# Fitting an antibody to the helical face of an acylphosphatase

The surface this antibody covers on a Microbacterium acylphosphatase is mostly helical. One helix presents a tryptophan and a run of charged side chains, with a second helix and a short stretch of strand nearby. All structures and binding outcomes here are computational estimates, and none has been measured.

Target sequence: MRRVRVVVEGVVQGVGFRWSTARQAERRDVVGWVRNAGADRVEAELEGGSDAVDAVVDWMRQGPTGSRVDDIAIEEIAPTGATAFELRPSV

Starting antibody Fv: VH: QVQLQESGPGLVQPSQSLSITCTVSGFSLTRAEMHWVRQSPGKGLEWLGVILKAGIPGYNAAFISRLSISKDNSKSQVFFKMNSLQTNDTAIYFCVRFQFIGEYSSYWGQGTLVTVSA VL: DVLMTQTPLSLPVSLGDQASISCRSSQTLLQGNGETYLEWYLQKPGQSPKLLIYKVSNRYSGVPDRFSGSGSGTDFTLKISRVEAADLGVYYCFQDSEHPPTFGGGTKLEIK

Folding the sequences together gives this model.
């Protein structure tokens, strides 16, 4: 099991980014969470099999129709044993 | 065996609300996203919305102001509620399990006819 | 939303004929990962739709090999090499490459 912290920056809010990330994660049995941060960021933590986590990250590089991802930062972190994917409140 | 069964009111008057319950068996709602589709003579098949494994709903934009989807995993039930019905909402309403991970499958309930008439 | 246009609306055939049904999307269904989530369904009278073909060309379990799907981008075709009575009904294409999922208008396969 592998876990990453992901931050995407750009035109990534108000475009369905969080919902779409949740669906992409669920399709691949990836758990964790996603939220809006500030005015121009989406943050997530993704936990699952290494290939599955990579697939969700690769999707997040593009984002949904209507988004523009200008930058992405990825950090390896310790798995937590999470069991579900959540939408979290904005910060 | 996977089974889906819709239960709805049959007849609804204009401006009233519609509630349909989809009861499933043969799988856990924690392992499937559940979709709603309707079929009418004039418009054919229309996708209405989905509820994800974690209980996060998504809606067709044309219905988002009046549609609510929720579920109770422990009862194996998915709930569909649509407000402000009009006569053009007359249709057969289906709950559907689409499977996109592992072996592809598609399971549909038998559908429930909802007629909107004064 | 992606518009799915099916032709023809009605396809009269004799049993044993080859049948061909077209589905065109208003934008490409090819995803960045190389996948195309285009499906074909058959709905017989009084029944719910049943999956025939997924991801353009893959036959669902139990579907006879006389059914074949093909196409790419915006243009897709379902072919039936020898129509049998069990094949009569309405065929729908369906896409989930671009959210929201959308259906074609249907093609009724019926006896001349």

Antibody residues carry H: for the heavy chain or L: for the light chain and are numbered sequentially along each. Residues without a prefix belong to the target. Each candidate is built on the incumbent, the best design so far, and compared with it.

## Around W19 and E26

The first candidate combines H:L52K and L:H99E. The leucine in CDR-H2 lies against W19, A22, R23 and E26, while the histidine in CDR-L3 also rests on W19. Predicted affinity is far lower, and no reliable complex emerges. Putting charges around the tryptophan probably spoils its nonpolar surroundings, though either change could be responsible.

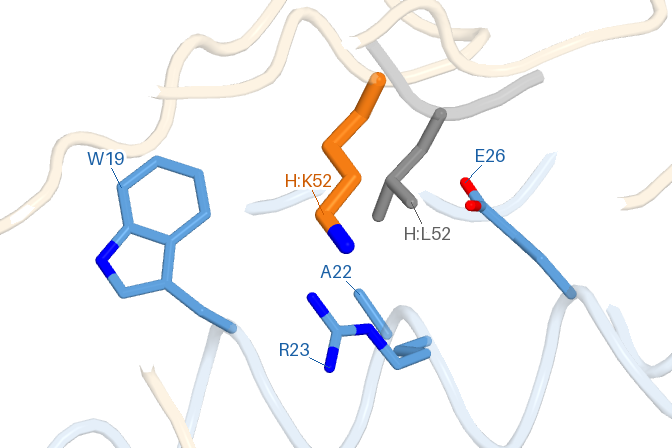
H:L52K beside W19, A22, R23 and E26, with the old side chain gray, the new one orange and target residues blue. Only one of the repeated predictions is pictured each time, with dashes for its possible hydrogen bonds; the text counts only contacts that most of the models share.

H:A54S alters a CDR-H2 residue that hydrogen-bonds to E26 through its backbone. The change is predicted to improve binding, and this candidate becomes the incumbent. Serine keeps that bond and adds one from its side chain, suggesting that a small hydroxyl suits the space beside the glutamate.

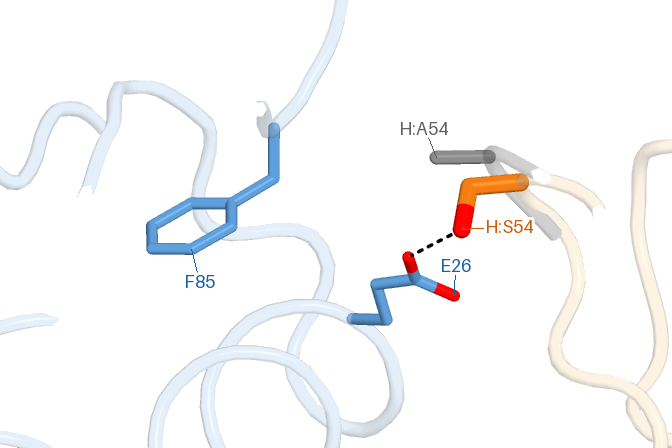
H:A54S with target residues E26 and F85.

Next come H:P57T, H:F100Y and L:Y60A together. The proline's backbone bonds to W19, the CDR-H3 phenylalanine leans on R27, and the light-chain tyrosine has no lasting target contact. This candidate is a better predicted binder, so all three changes carry forward.

H:T57 preserves the backbone bond, and H:Y100 stays against R27 while hydrogen-bonding to the backbone of E26. Elsewhere, H:I101 meets R28, and CDR-L1 settles against A55 and W59. The new hydroxyl is a plausible contributor, but the credit belongs to the group.

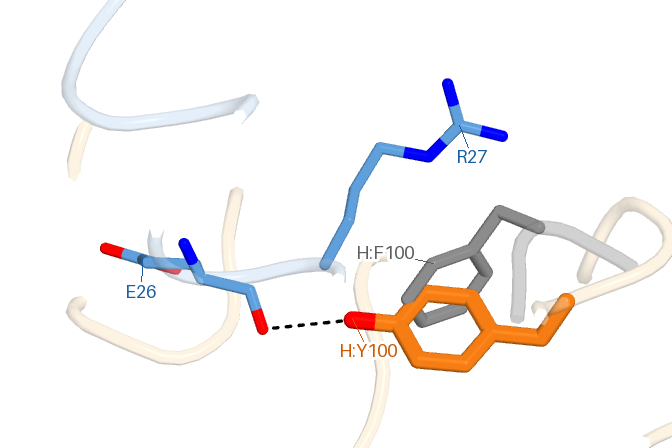
H:F100Y with target residues E26 and R27.

## The edges near D29, R28 and Q62

H:R31P replaces a CDR-H1 arginine that only grazes D29. It is predicted to be harmful. Proline makes no persistent target contact, and the cost may come from removing a positive charge near the aspartate or from constraining the loop.

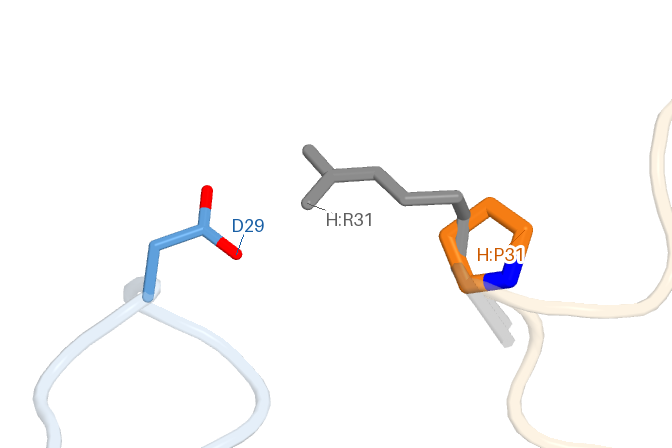
H:R31P near target residue D29.

Another candidate joins H:I101L, L:G32V and L:N33G. The isoleucine sits against R27 and R28, the glycine's backbone bonds to Q62, and the asparagine touches A55 and D58. Together the changes are predicted to impair binding.

None of the replacements holds a steady contact, and the light chain also loses interactions with W59, R27 and the backbone of T65. Moving a glycine within CDR-L1 may reshape that loop, although the heavy-chain change could matter too.

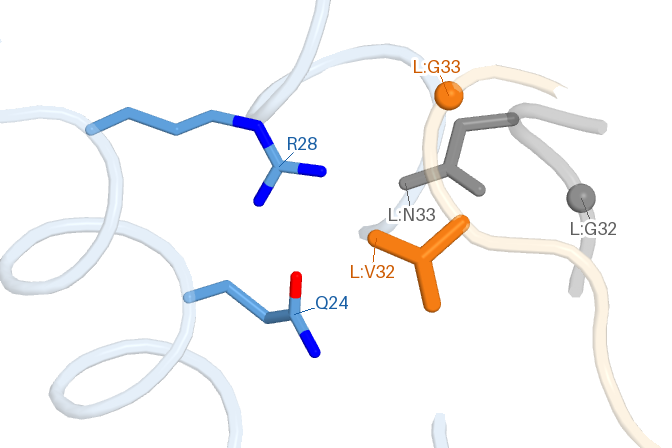
L:N33G and L:G32V with Q24 and R28, the old binder overlaid on the new pose.

## CDR-H2 and its neighbors

H:K53Y changes a lysine that lies along E26, hydrogen-bonds with it and forms a salt bridge to D29. The result is a much poorer predicted binder. Tyrosine remains against E26 and keeps its own backbone bond, but the salt bridge and the bond to the target's backbone disappear. This acidic spot seems to need a positive charge that a ring cannot supply.

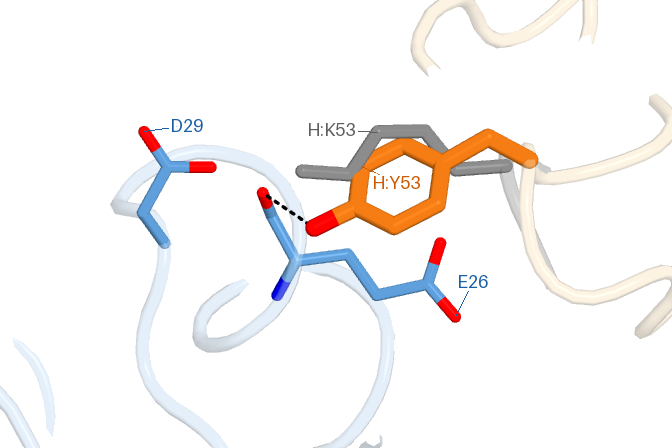
H:K53Y with target residues E26 and D29.

With H:I56S, the residue in question is an isoleucine touching both W19 and L87. Predicted affinity drops sharply. Serine only brushes those residues, and H:S54 loses its bonds to E26 while finding the backbone of F85. The isoleucine likely fills a hydrophobic gap between helix and strand, helping to position the loop.

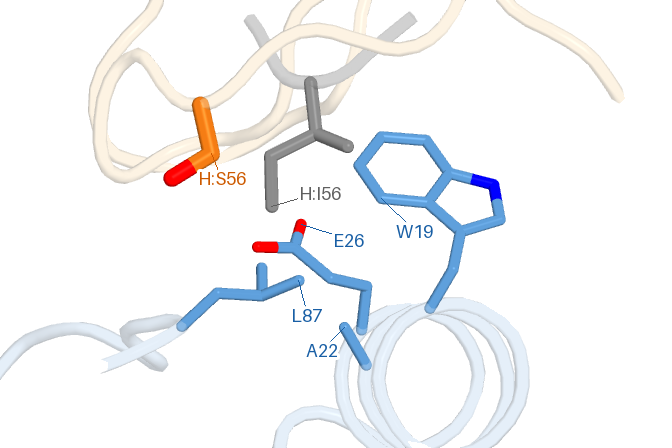
H:I56S among W19, A22, E26 and L87.

H:E33Y and H:L52Y are tried as a pair. The CDR-H1 glutamate forms a salt bridge with R23, and the leucine contacts W19, R23 and E26. The pair is predicted to impair binding severely, leaving no trustworthy pose. Lost charge pairing and crowding by the rings are both reasonable explanations.

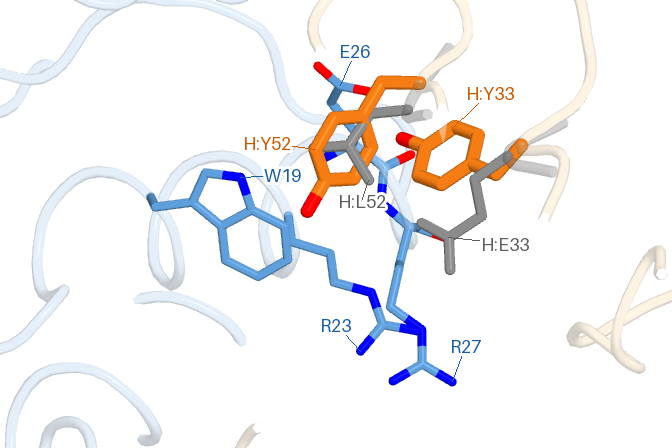
H:L52Y and H:E33Y with W19, R23, E26 and R27, the variant overlaid on the earlier design's pose.

The following candidate makes H:S54A and H:G58I. The serine is hydrogen-bonded to E26, and the glycine just skims W19. Predicted affinity is lower. Alanine loses the bonds to E26, and although isoleucine reaches W19 and R23, both H:V50 and H:L52 come away from W19. The added bulk may displace existing contacts, but its effect cannot be separated from the loss of serine.

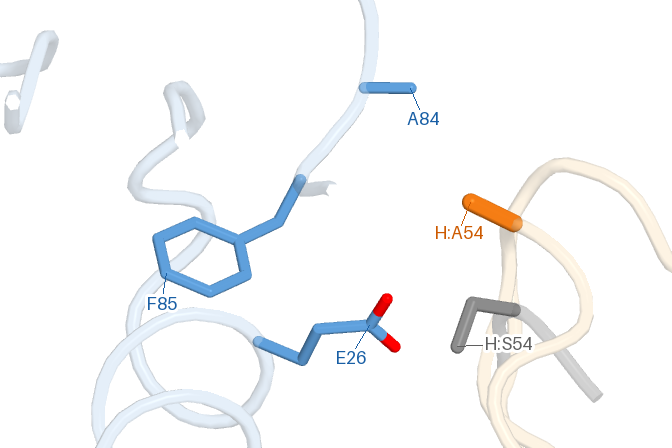
H:S54A with target residues E26, A84 and F85.

## The CDR3 loops along the helix

H:Y100D, L:D96W and L:E98S arrive together. The tyrosine touches R27 and bonds to the backbone of E26, the aspartate pairs with R23, and the glutamate hydrogen-bonds to T65. This is a far poorer predicted binder, with no dependable placement on the target. Giving up so many polar interactions at once may be the cause, and no single change can be blamed.

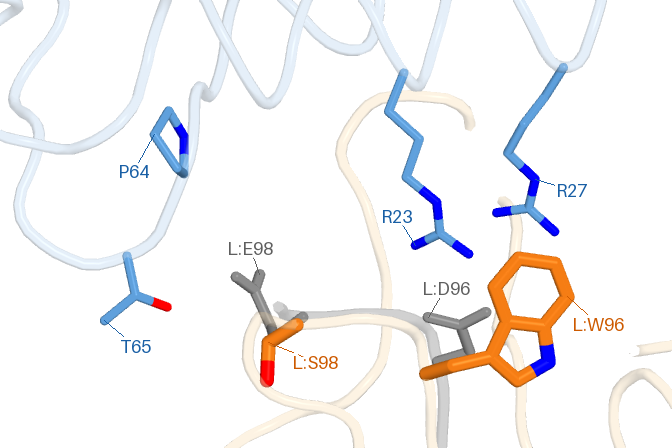
L:D96W and L:E98S with R23, R27, P64 and T65, the variant overlaid on the earlier design's pose.

L:H99W enlarges the histidine that rests on W19. It is predicted to be very harmful. The new tryptophan still touches W19 and L:D96 gains a salt bridge to R27, but H:L52 loses W19 and H:I101 loses R27. The larger ring probably disturbs how the heavy chain sits on the helix.

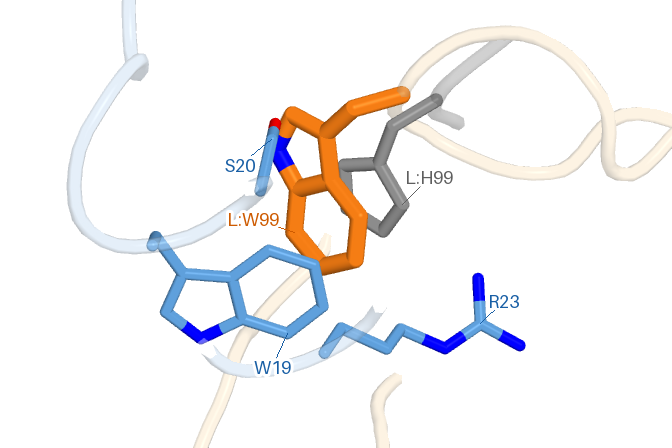
L:H99W with target residues W19, S20 and R23.

H:I101W replaces the CDR-H3 isoleucine lying against R27 and R28. Predicted affinity falls. Tryptophan retains only the R28 contact. Since leucine here also belonged to a poorer predicted binder, isoleucine's particular compact shape may fit best beside the arginines.

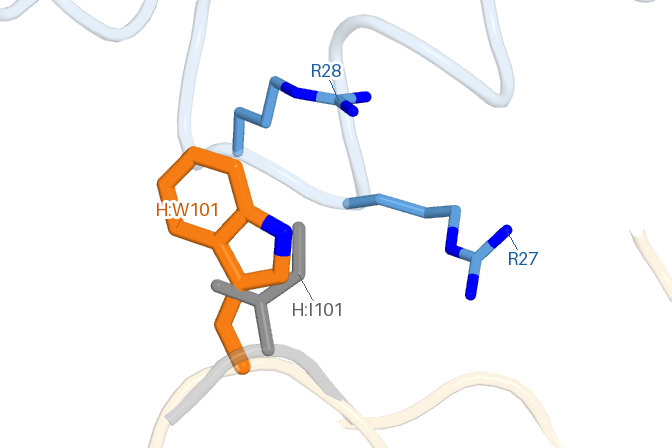
H:I101W with target residues R27 and R28.

H:F98Y adds a hydroxyl to a CDR-H3 residue with no stable target contact. The change is predicted to be helpful and joins the incumbent.

The tyrosine makes no stable contact either. Elsewhere, H:Y100 now bonds to R23, L:Q31 bonds to Q24 and H:I56 reaches F85, while backbone-mediated bonds involving E26, W19 and T65 are lost. An indirect effect on loop position is possible, but the contacts do not settle the reason.

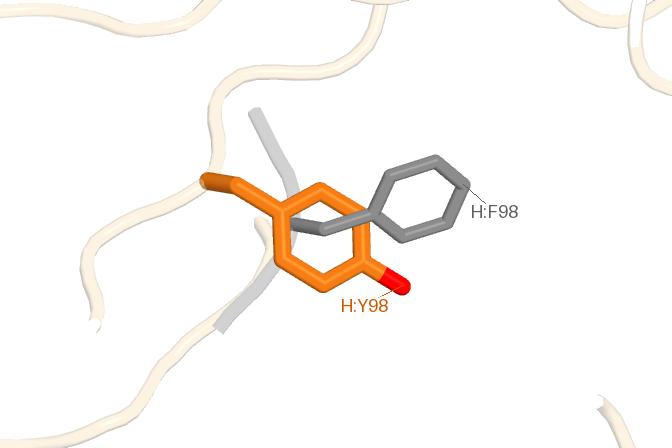
H:F98Y with the old binder overlaid on the new pose and no target residue close enough to draw.

## Around R23, R27 and W19

One candidate combines H:E33L, H:Y100F and L:G32R. The glutamate pairs with R23, the tyrosine bonds to R23 while leaning on R27, and the glycine's backbone bonds to Q62. Predicted affinity is much lower, and the modelling finds no convincing complex. Stripping polar partners from R23 is a likely factor, as is placing a long arginine where there was no side chain.

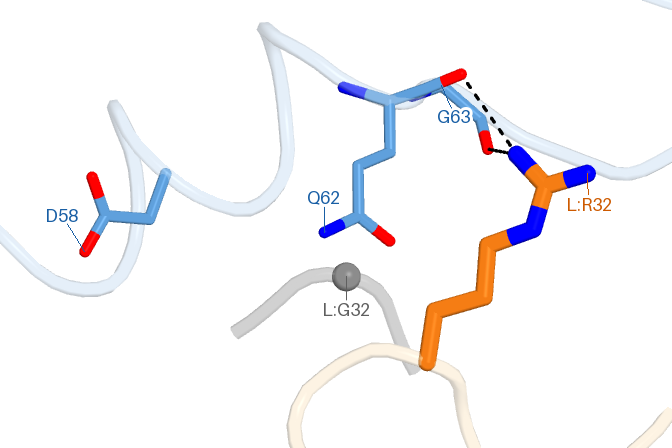
L:G32R near target residues D58, Q62 and G63.

H:G58N and H:Y100R change the glycine at the fringe of W19 and that same tyrosine between R23 and R27. They are predicted to impair binding greatly. Asparagine gains contact with W19, but the arginine loses the R23 bond and brings its positive charge close to R27. Light-chain contacts with Q24, R27 and W59 also go. Repulsion is a plausible cause, though position 58 may also have little room to spare.

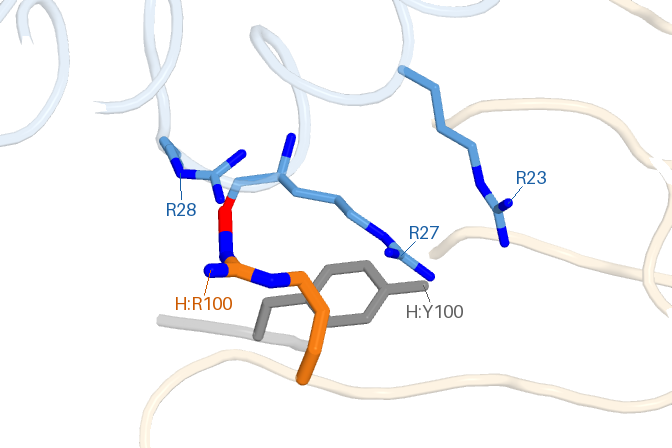
H:Y100R with target residues R23, R27 and R28.

H:T57S and H:S106A trim a CDR-H2 threonine that lightly touches W19 and a CDR-H3 serine with no regular target contact. The pair is predicted to improve binding and is kept. Neither residue gains a contact, but H:S54 recovers its backbone bond to E26. A subtle loop adjustment could explain this, though it is unclear which change matters.

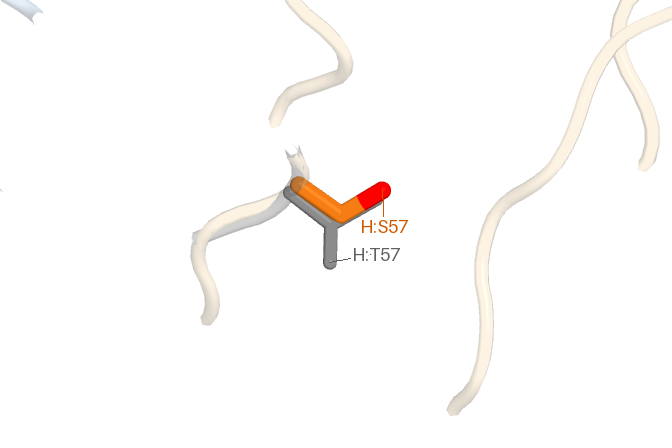
H:T57S, with no target residue close enough to draw.

## The whole interface

That last candidate is the best overall, with a confidently modelled interface and much higher predicted affinity than the start. It carries H:A54S, H:P57S (by way of threonine), H:F98Y, H:F100Y, H:S106A and L:Y60A.

Final sequence: VH: QVQLQESGPGLVQPSQSLSITCTVSGFSLTRAEMHWVRQSPGKGLEWLGVILKSGISGYNAAFISRLSISKDNSKSQVFFKMNSLQTNDTAIYFCVRYQYIGEYSAYWGQGTLVTVSA VL: DVLMTQTPLSLPVSLGDQASISCRSSQTLLQGNGETYLEWYLQKPGQSPKLLIYKVSNRASGVPDRFSGSGSGTDFTLKISRVEAADLGVYYCFQDSEHPPTFGGGTKLEIK

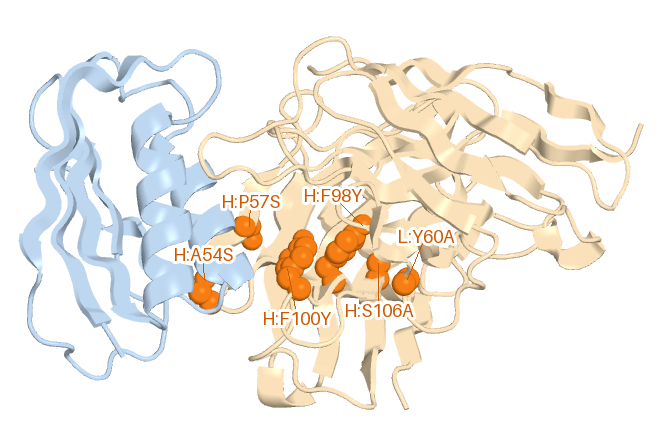
The final complex, with the target pale blue, the binder pale orange and side chains that differ from the start shown as orange spheres.

The predictions favor a snug, largely nonpolar surround for W19, made from H:V50, H:L52, H:I56 and the modest ring of L:H99, with H:I56 extending to the strand at F85 to L87. They also favor matched charges: H:R31 and H:K53 facing D29, H:E33 facing R23, and L:D96 facing R23 and R27.

Hydroxyls suit H:S54 beside E26 and H:Y100 beside R23, while H:I101 provides a compact contact with R28. Tyrosine is preferred to phenylalanine at H:98, just behind the interface. On the light chain, the favored designs keep L:Q31, L:G32 and L:N33 against the second helix and L:E98 bonded to T65.

The clearest things to avoid, each tested alone, are tyrosine at H:53, serine at H:56, proline at H:31 and tryptophan at L:99 or H:101. With less certainty, because they came in combinations, the predictions also discourage new charges against W19, extra bulk at H:58 or L:32, removal of the acids facing R23, and a positive charge beside R27.